# A nanobody against inosine monophosphate dehydrogenase

A glutamate in an acidic loop was the landmark of this site on inosine monophosphate dehydrogenase from Gammaproteobacteria. All three complementarity-determining regions (CDRs) of the starting nanobody converged on it.

Target sequence: MRSLKIADHLVTNPITISFNATIGEAARTIIKNKVSGVIVIDEENIVRGMLSELDCLKSMLAEVYNEGEVGKAPVTAEMTSPVTSNGPDEDIISVAQNMLDQKQRRRPVIIEEGHLLGQITCRQLLSAIMAFGSK

Starting nanobody: QVQLVESGGGMVQPGGSLRLSCAASGFTLGSLYASWVRRAPGKGPEWVSTINGKSGSTSYAESVEGRFTISRDNAKNTLYLQMNSLKPEDTALYYCAKLGAYPENTYRIYWGQGTQVTVSS

That glutamate was target E43. Nearby, CDR3 paired its backbone with the target strand T16–S18 and reached the helix bearing E25, R28 and T29, while the framework rested against target I111 and L117. Every structure and outcome here reflects a computed view of the interface rather than a laboratory measurement. Each candidate was compared with its parent sequence, the best design up to that point.

## L32->G

L32->G probably impaired binding severely. In CDR1, the leucine had rested against target E43, and the glycine candidate could not be placed with confidence. Removing the side chain may have both erased that contact and loosened the loop.

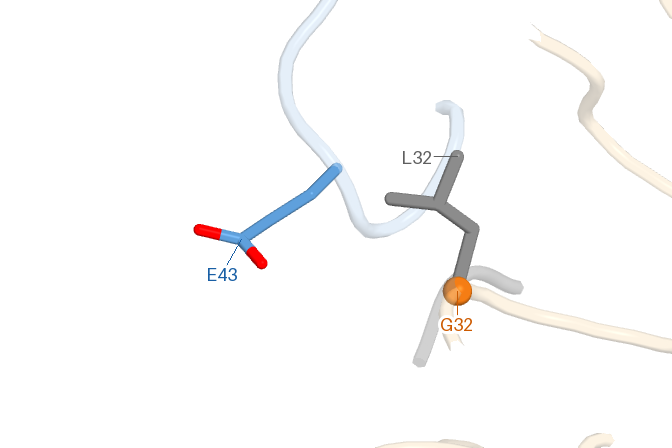
L32->G laid onto the parent's pose beside target E43, with the old side chain in gray, the new residue in orange and the target in blue. Only one of the repeated predictions is pictured each time, with dashes for its possible hydrogen bonds; some don't hold up in repeat predictions, and the text doesn't count them.

## I109->L

Once I109->L was made, the predicted interaction was strengthened. This CDR3 isoleucine had only grazed target T12, N13, N45 and L116. Leucine also brushed target L117, while binder R108 lost a hydrogen bond to target N33. These contacts did not readily explain the gain. The mutation was carried forward.

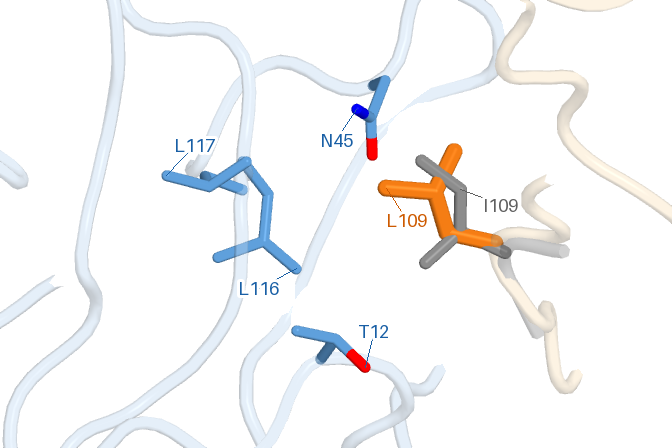
I109->L among target T12, N45, L116 and L117.

## Y107->F

Computationally, the candidate carrying Y107->F bound comparably to the parent sequence. Both CDR3 residues hydrogen-bonded to target T16 through their backbone and lay against S18 and I41, with phenylalanine also reaching E43. The hydroxyl seemed to contribute little in this setting, and the parent was retained.

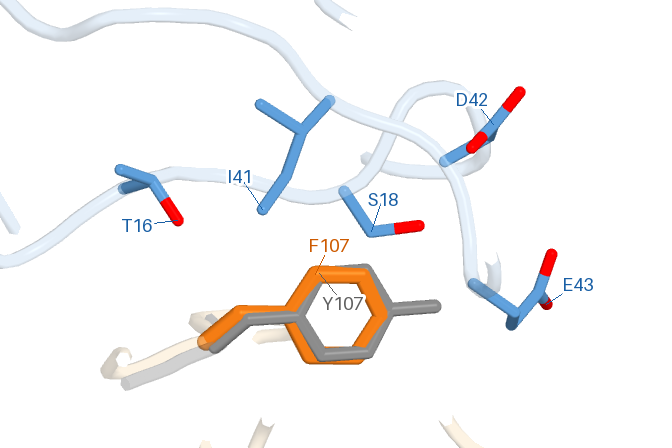
Y107->F beside target T16, S18, I41, D42 and E43.

## Y33->G

When Y33->G was tried, modelled binding rose. The CDR1 tyrosine had leaned on target E44, N45 and H115, and glycine kept only the backbone hydrogen bond with E43. In the framework, V37 gained contact with target I111 and W47 a hydrogen bond to target H115, although P45 left target A7 and E46 approached the like charge of target E112.

Removing the ring may have let the framework settle more closely, which would mean that a side chain rich in contacts had also been an obstacle. The mutation joined I109->L in the parent sequence.

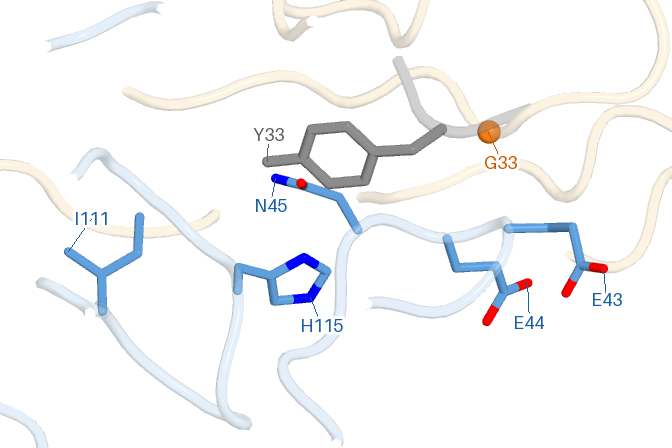
Y33->G with target E43, E44, N45, I111 and H115.

## Y107->F in the G33 background

Benchmarked against the new parent sequence, the Y107->F candidate ranked lower for predicted binding. Tyrosine now made an additional hydrogen bond to target S18. Phenylalanine lost it, despite keeping the backbone bonds and adding contact with target E43. A previously dispensable hydroxyl had apparently found a partner, and Y107 stayed.

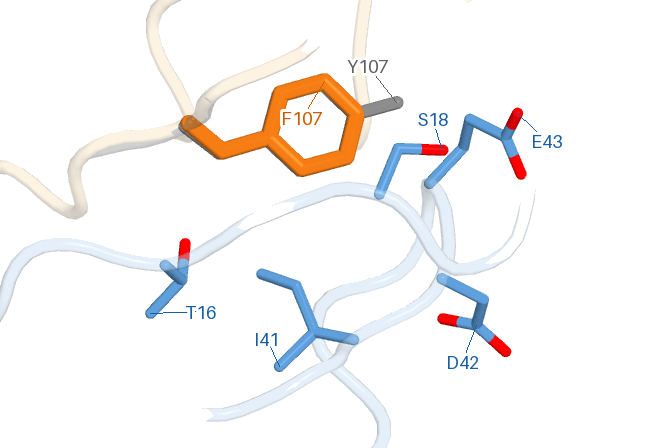
Y107->F near target T16, S18, I41, D42 and E43.

## E104->T

E104->T was predicted to impair binding greatly. This CDR3 glutamate had formed a salt bridge with target R28 while lying against the like-charged E25. Threonine, short and neutral, gave no reliable pose. The attraction to arginine plausibly outweighed the neighbouring repulsion.

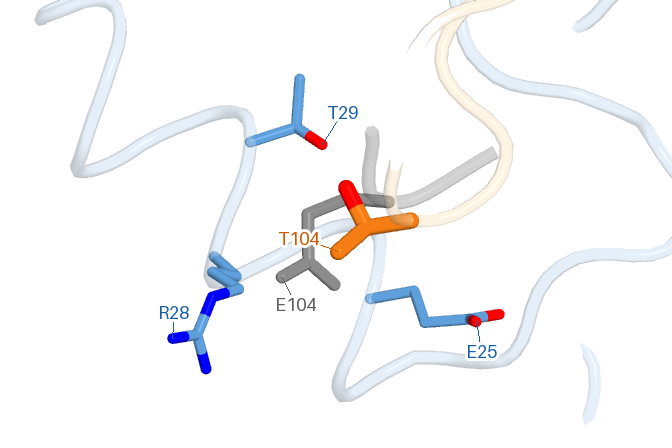
E104->T beside target E25, R28 and T29.

## L32->E

With L32->E in place, the modelled interaction was badly undermined. No dependable arrangement of the complex emerged. Where leucine had met target E43, a carboxylate would probably have been repelled by the acidic loop.

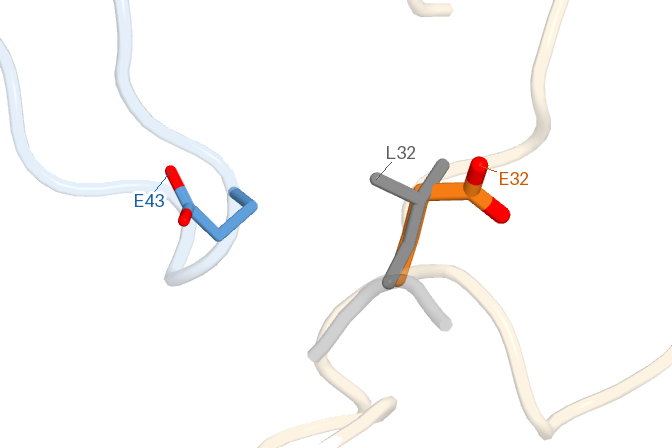
L32->E next to target E43.

## T106->Y

In the computation, the candidate carrying T106->Y bound far less favorably than the parent sequence. The CDR3 threonine had touched target T29. Tyrosine kept that contact and reached target I15, but binder L99 lost its contact with target E43. The bulky ring may have shifted the loop at a cost elsewhere.

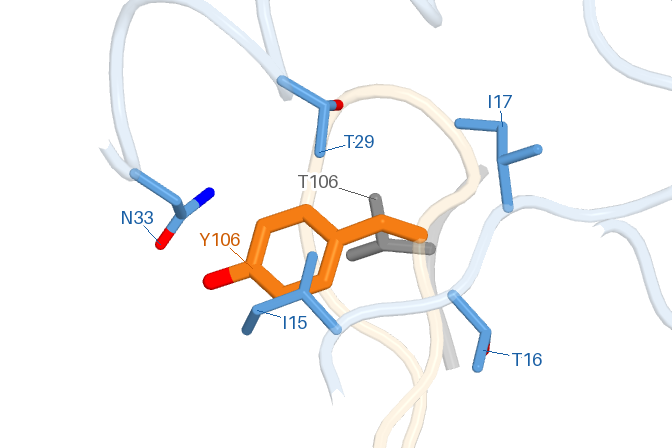
T106->Y among target I15, T16, I17, T29 and N33.

## L32->H

L32->H was tried, and predicted binding dropped sharply. The candidate had no convincing pose from which to read contacts. A flat, polar imidazole was perhaps a poor substitute for leucine's branched hydrocarbon against target E43.

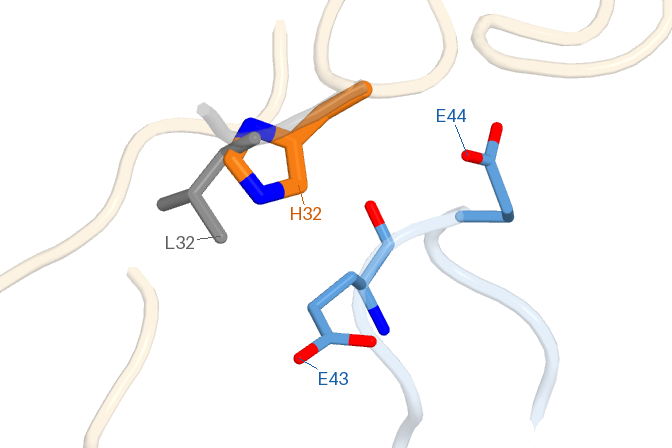
L32->H beside target E43 and E44.

## T50->V

Set against the parent sequence, the T50->V candidate ranked lower for computed binding. Both CDR2 residues contacted target H115, but with valine, binder W47 lost its hydrogen bond to that histidine and binder L109 drew away from target N45. Binder P45 regained target A7, and binder E46 moved off target E112, without making up the difference. Since the two side chains are similar in size, the hydroxyl may have supported the polar arrangement around H115.

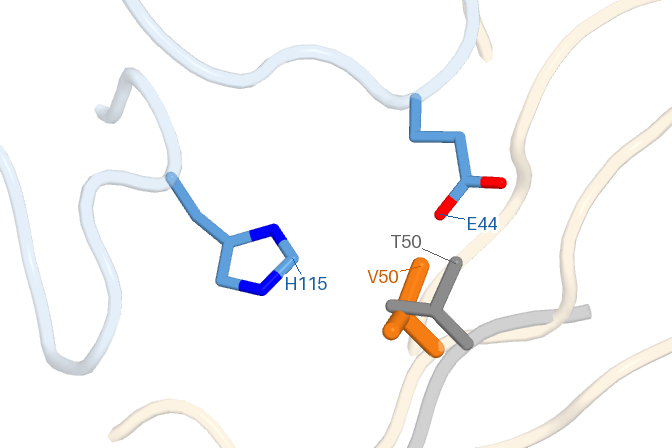
T50->V with target E44 and H115.

## L32->Y

L32->Y probably weakened binding by a wide margin. Leucine's contact with target E43 gave way to an uncertain placement of the whole binder. Glycine, glutamate, histidine and tyrosine had all fared alike, suggesting a need for leucine's size and aliphatic shape that charge alone could not explain.

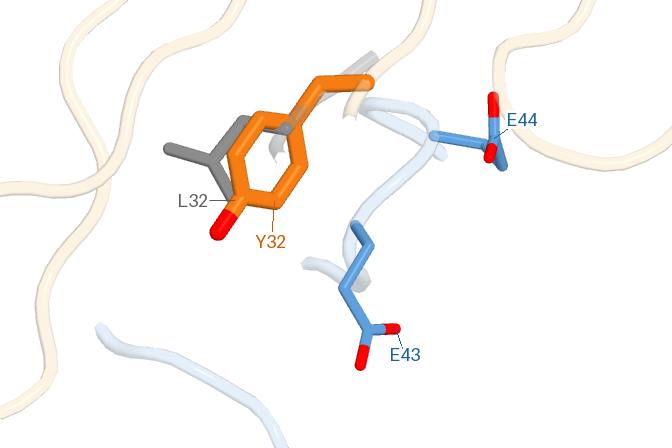
L32->Y near target E43 and E44.

## T106->N

Once T106->N was introduced, the predicted interaction was severely weakened. Threonine had sat against target T29, whereas asparagine yielded no trustworthy complex. Like tyrosine, it lacks a branch at the beta carbon, so a compact branched shape may have mattered here.

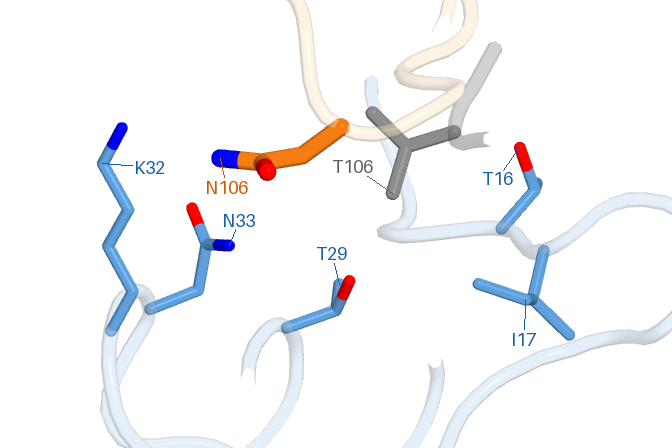
T106->N among target T16, I17, T29, K32 and N33.

## N105->S

As modelled, the candidate carrying N105->S bound much less favorably than the parent sequence. Serine preserved this CDR3 position's backbone pairing with target S18, its hydrogen bond to E25 and its contacts with A21 and E25. Only the packing against S18 disappeared. The shorter side chain may have filled the space less well, though so small a change did not fully account for the loss.

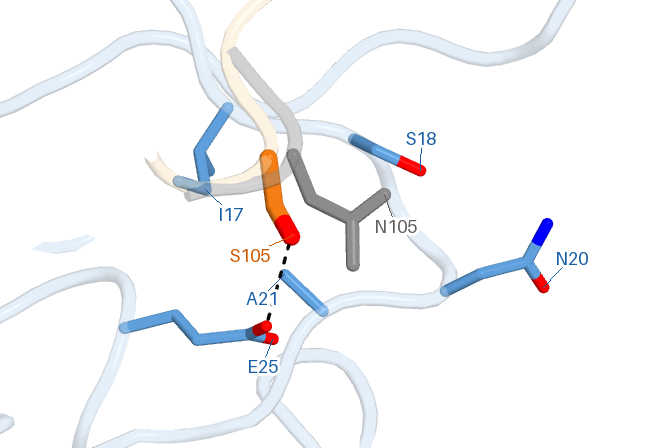
N105->S with target I17, S18, N20, A21 and E25.

## G33->Q

When G33->Q was tried, computed binding fell steeply. Glycine had held target E43 through the backbone alone, and the glutamine candidate could not be positioned reliably. Together with the earlier tyrosine, this suggested that long or bulky side chains got in the way here.

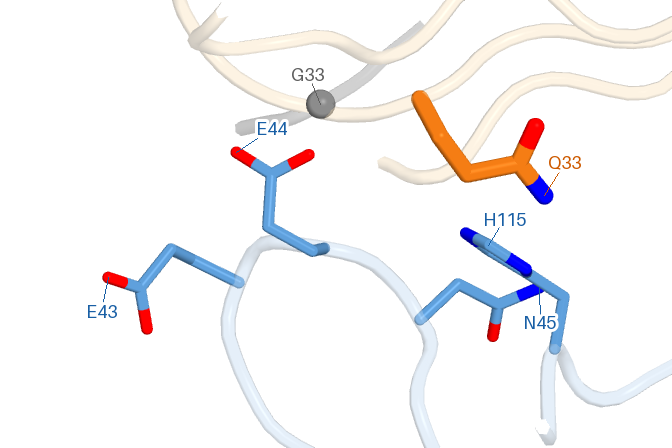
G33->Q beside target E43, E44, N45 and H115.

## L109->V

Compared with the parent sequence, the L109->V candidate ranked far lower for predicted binding. Leucine by now rested on target N45, while valine left the pose unresolved. Both valine and the original isoleucine branch next to the backbone, so leucine's more distant branch may have suited the loop or the available space better.

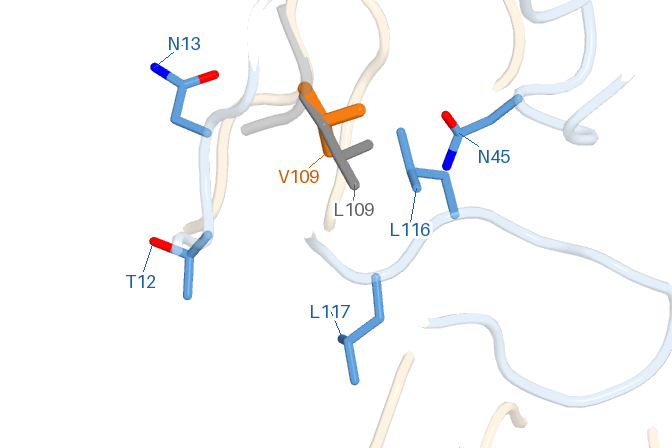
L109->V among target T12, N13, N45, L116 and L117.

## N52->Q

N52->Q was expected to impair binding heavily. The CDR2 asparagine had lain against target E44 and hydrogen-bonded to it, and no credible pose was found with glutamine. The amide was conserved, but an extra methylene may have carried it past its partner.

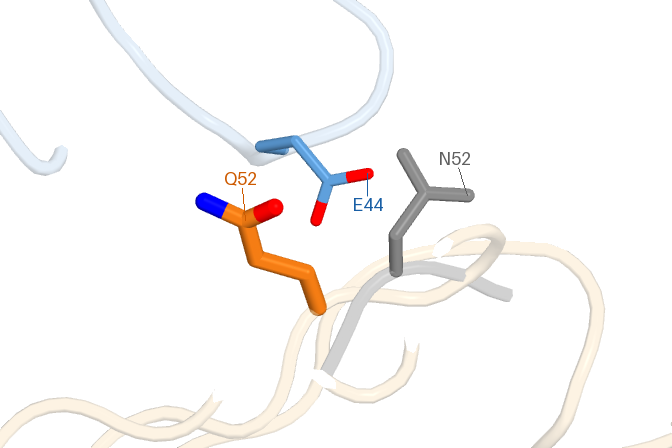
N52->Q next to target E44.

## T106->V

With T106->V made, the modelled interaction was strengthened. Valine kept the contact with target T29. Alongside it, binder Y107 gained contact with target E43, and binder R108 settled against target N13 with a hydrogen bond. Unlike tyrosine or asparagine, valine preserved threonine's branched shape, and exchanging a hydroxyl for a methyl may have seated CDR3 better. The mutation was kept.

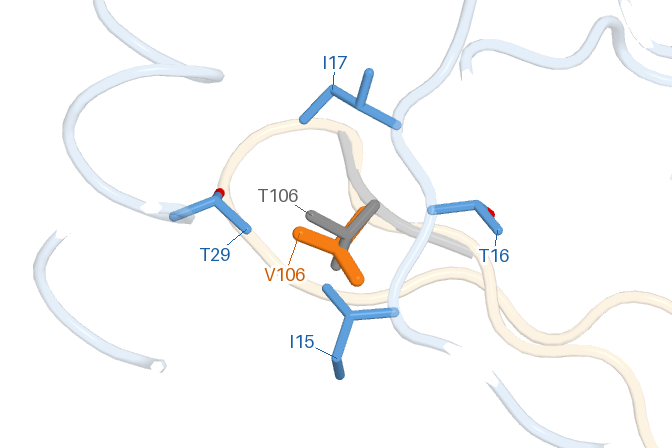
T106->V with target I15, T16, I17 and T29.

## The design carrying Y33->G, T106->V and I109->L

The best design overall combined these three mutations, and its predicted binding was far better than that of the starting nanobody, with a confidently modelled interface.

Final nanobody: QVQLVESGGGMVQPGGSLRLSCAASGFTLGSLGASWVRRAPGKGPEWVSTINGKSGSTSYAESVEGRFTISRDNAKNTLYLQMNSLKPEDTALYYCAKLGAYPENVYRLYWGQGTQVTVSS

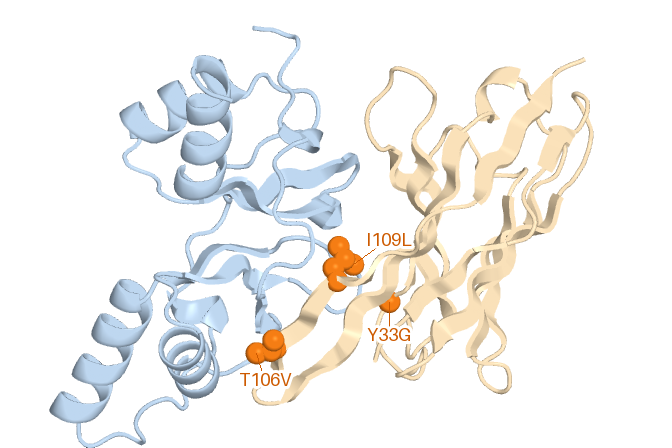
The final complex, with the target in pale blue, the binder in pale orange and the side chains that differ from the start as orange spheres.

## What the predictions favored

At the target's acidic loop, the predictions favored leucine at binder position 32 against E43, glycine at 33 offering only its backbone, and the short amide of N52 against target E44. Along the target's strand and helix, CDR3 did best with an acidic E104 facing R28, asparagine at 105 between S18 and E25, and a compact, nonpolar valine at 106 on T29. Tyrosine at 107 was preferred once it could hydrogen-bond to target S18, and leucine suited 109 near target N45. Binder T50 and W47 met target H115, while the nonpolar contacts of framework V37, P45 and W111 completed the interface, although the framework was never mutated.

The changes to avoid in the binder were tiny, acidic or aromatic residues at 32, large side chains at 33, bulk or an amide at 106, and beta branching at 109. The predictions also disfavored replacing the carboxylate at 104, removing the hydroxyls at 50 and 107, lengthening the side chain at 52 or shortening it at 105.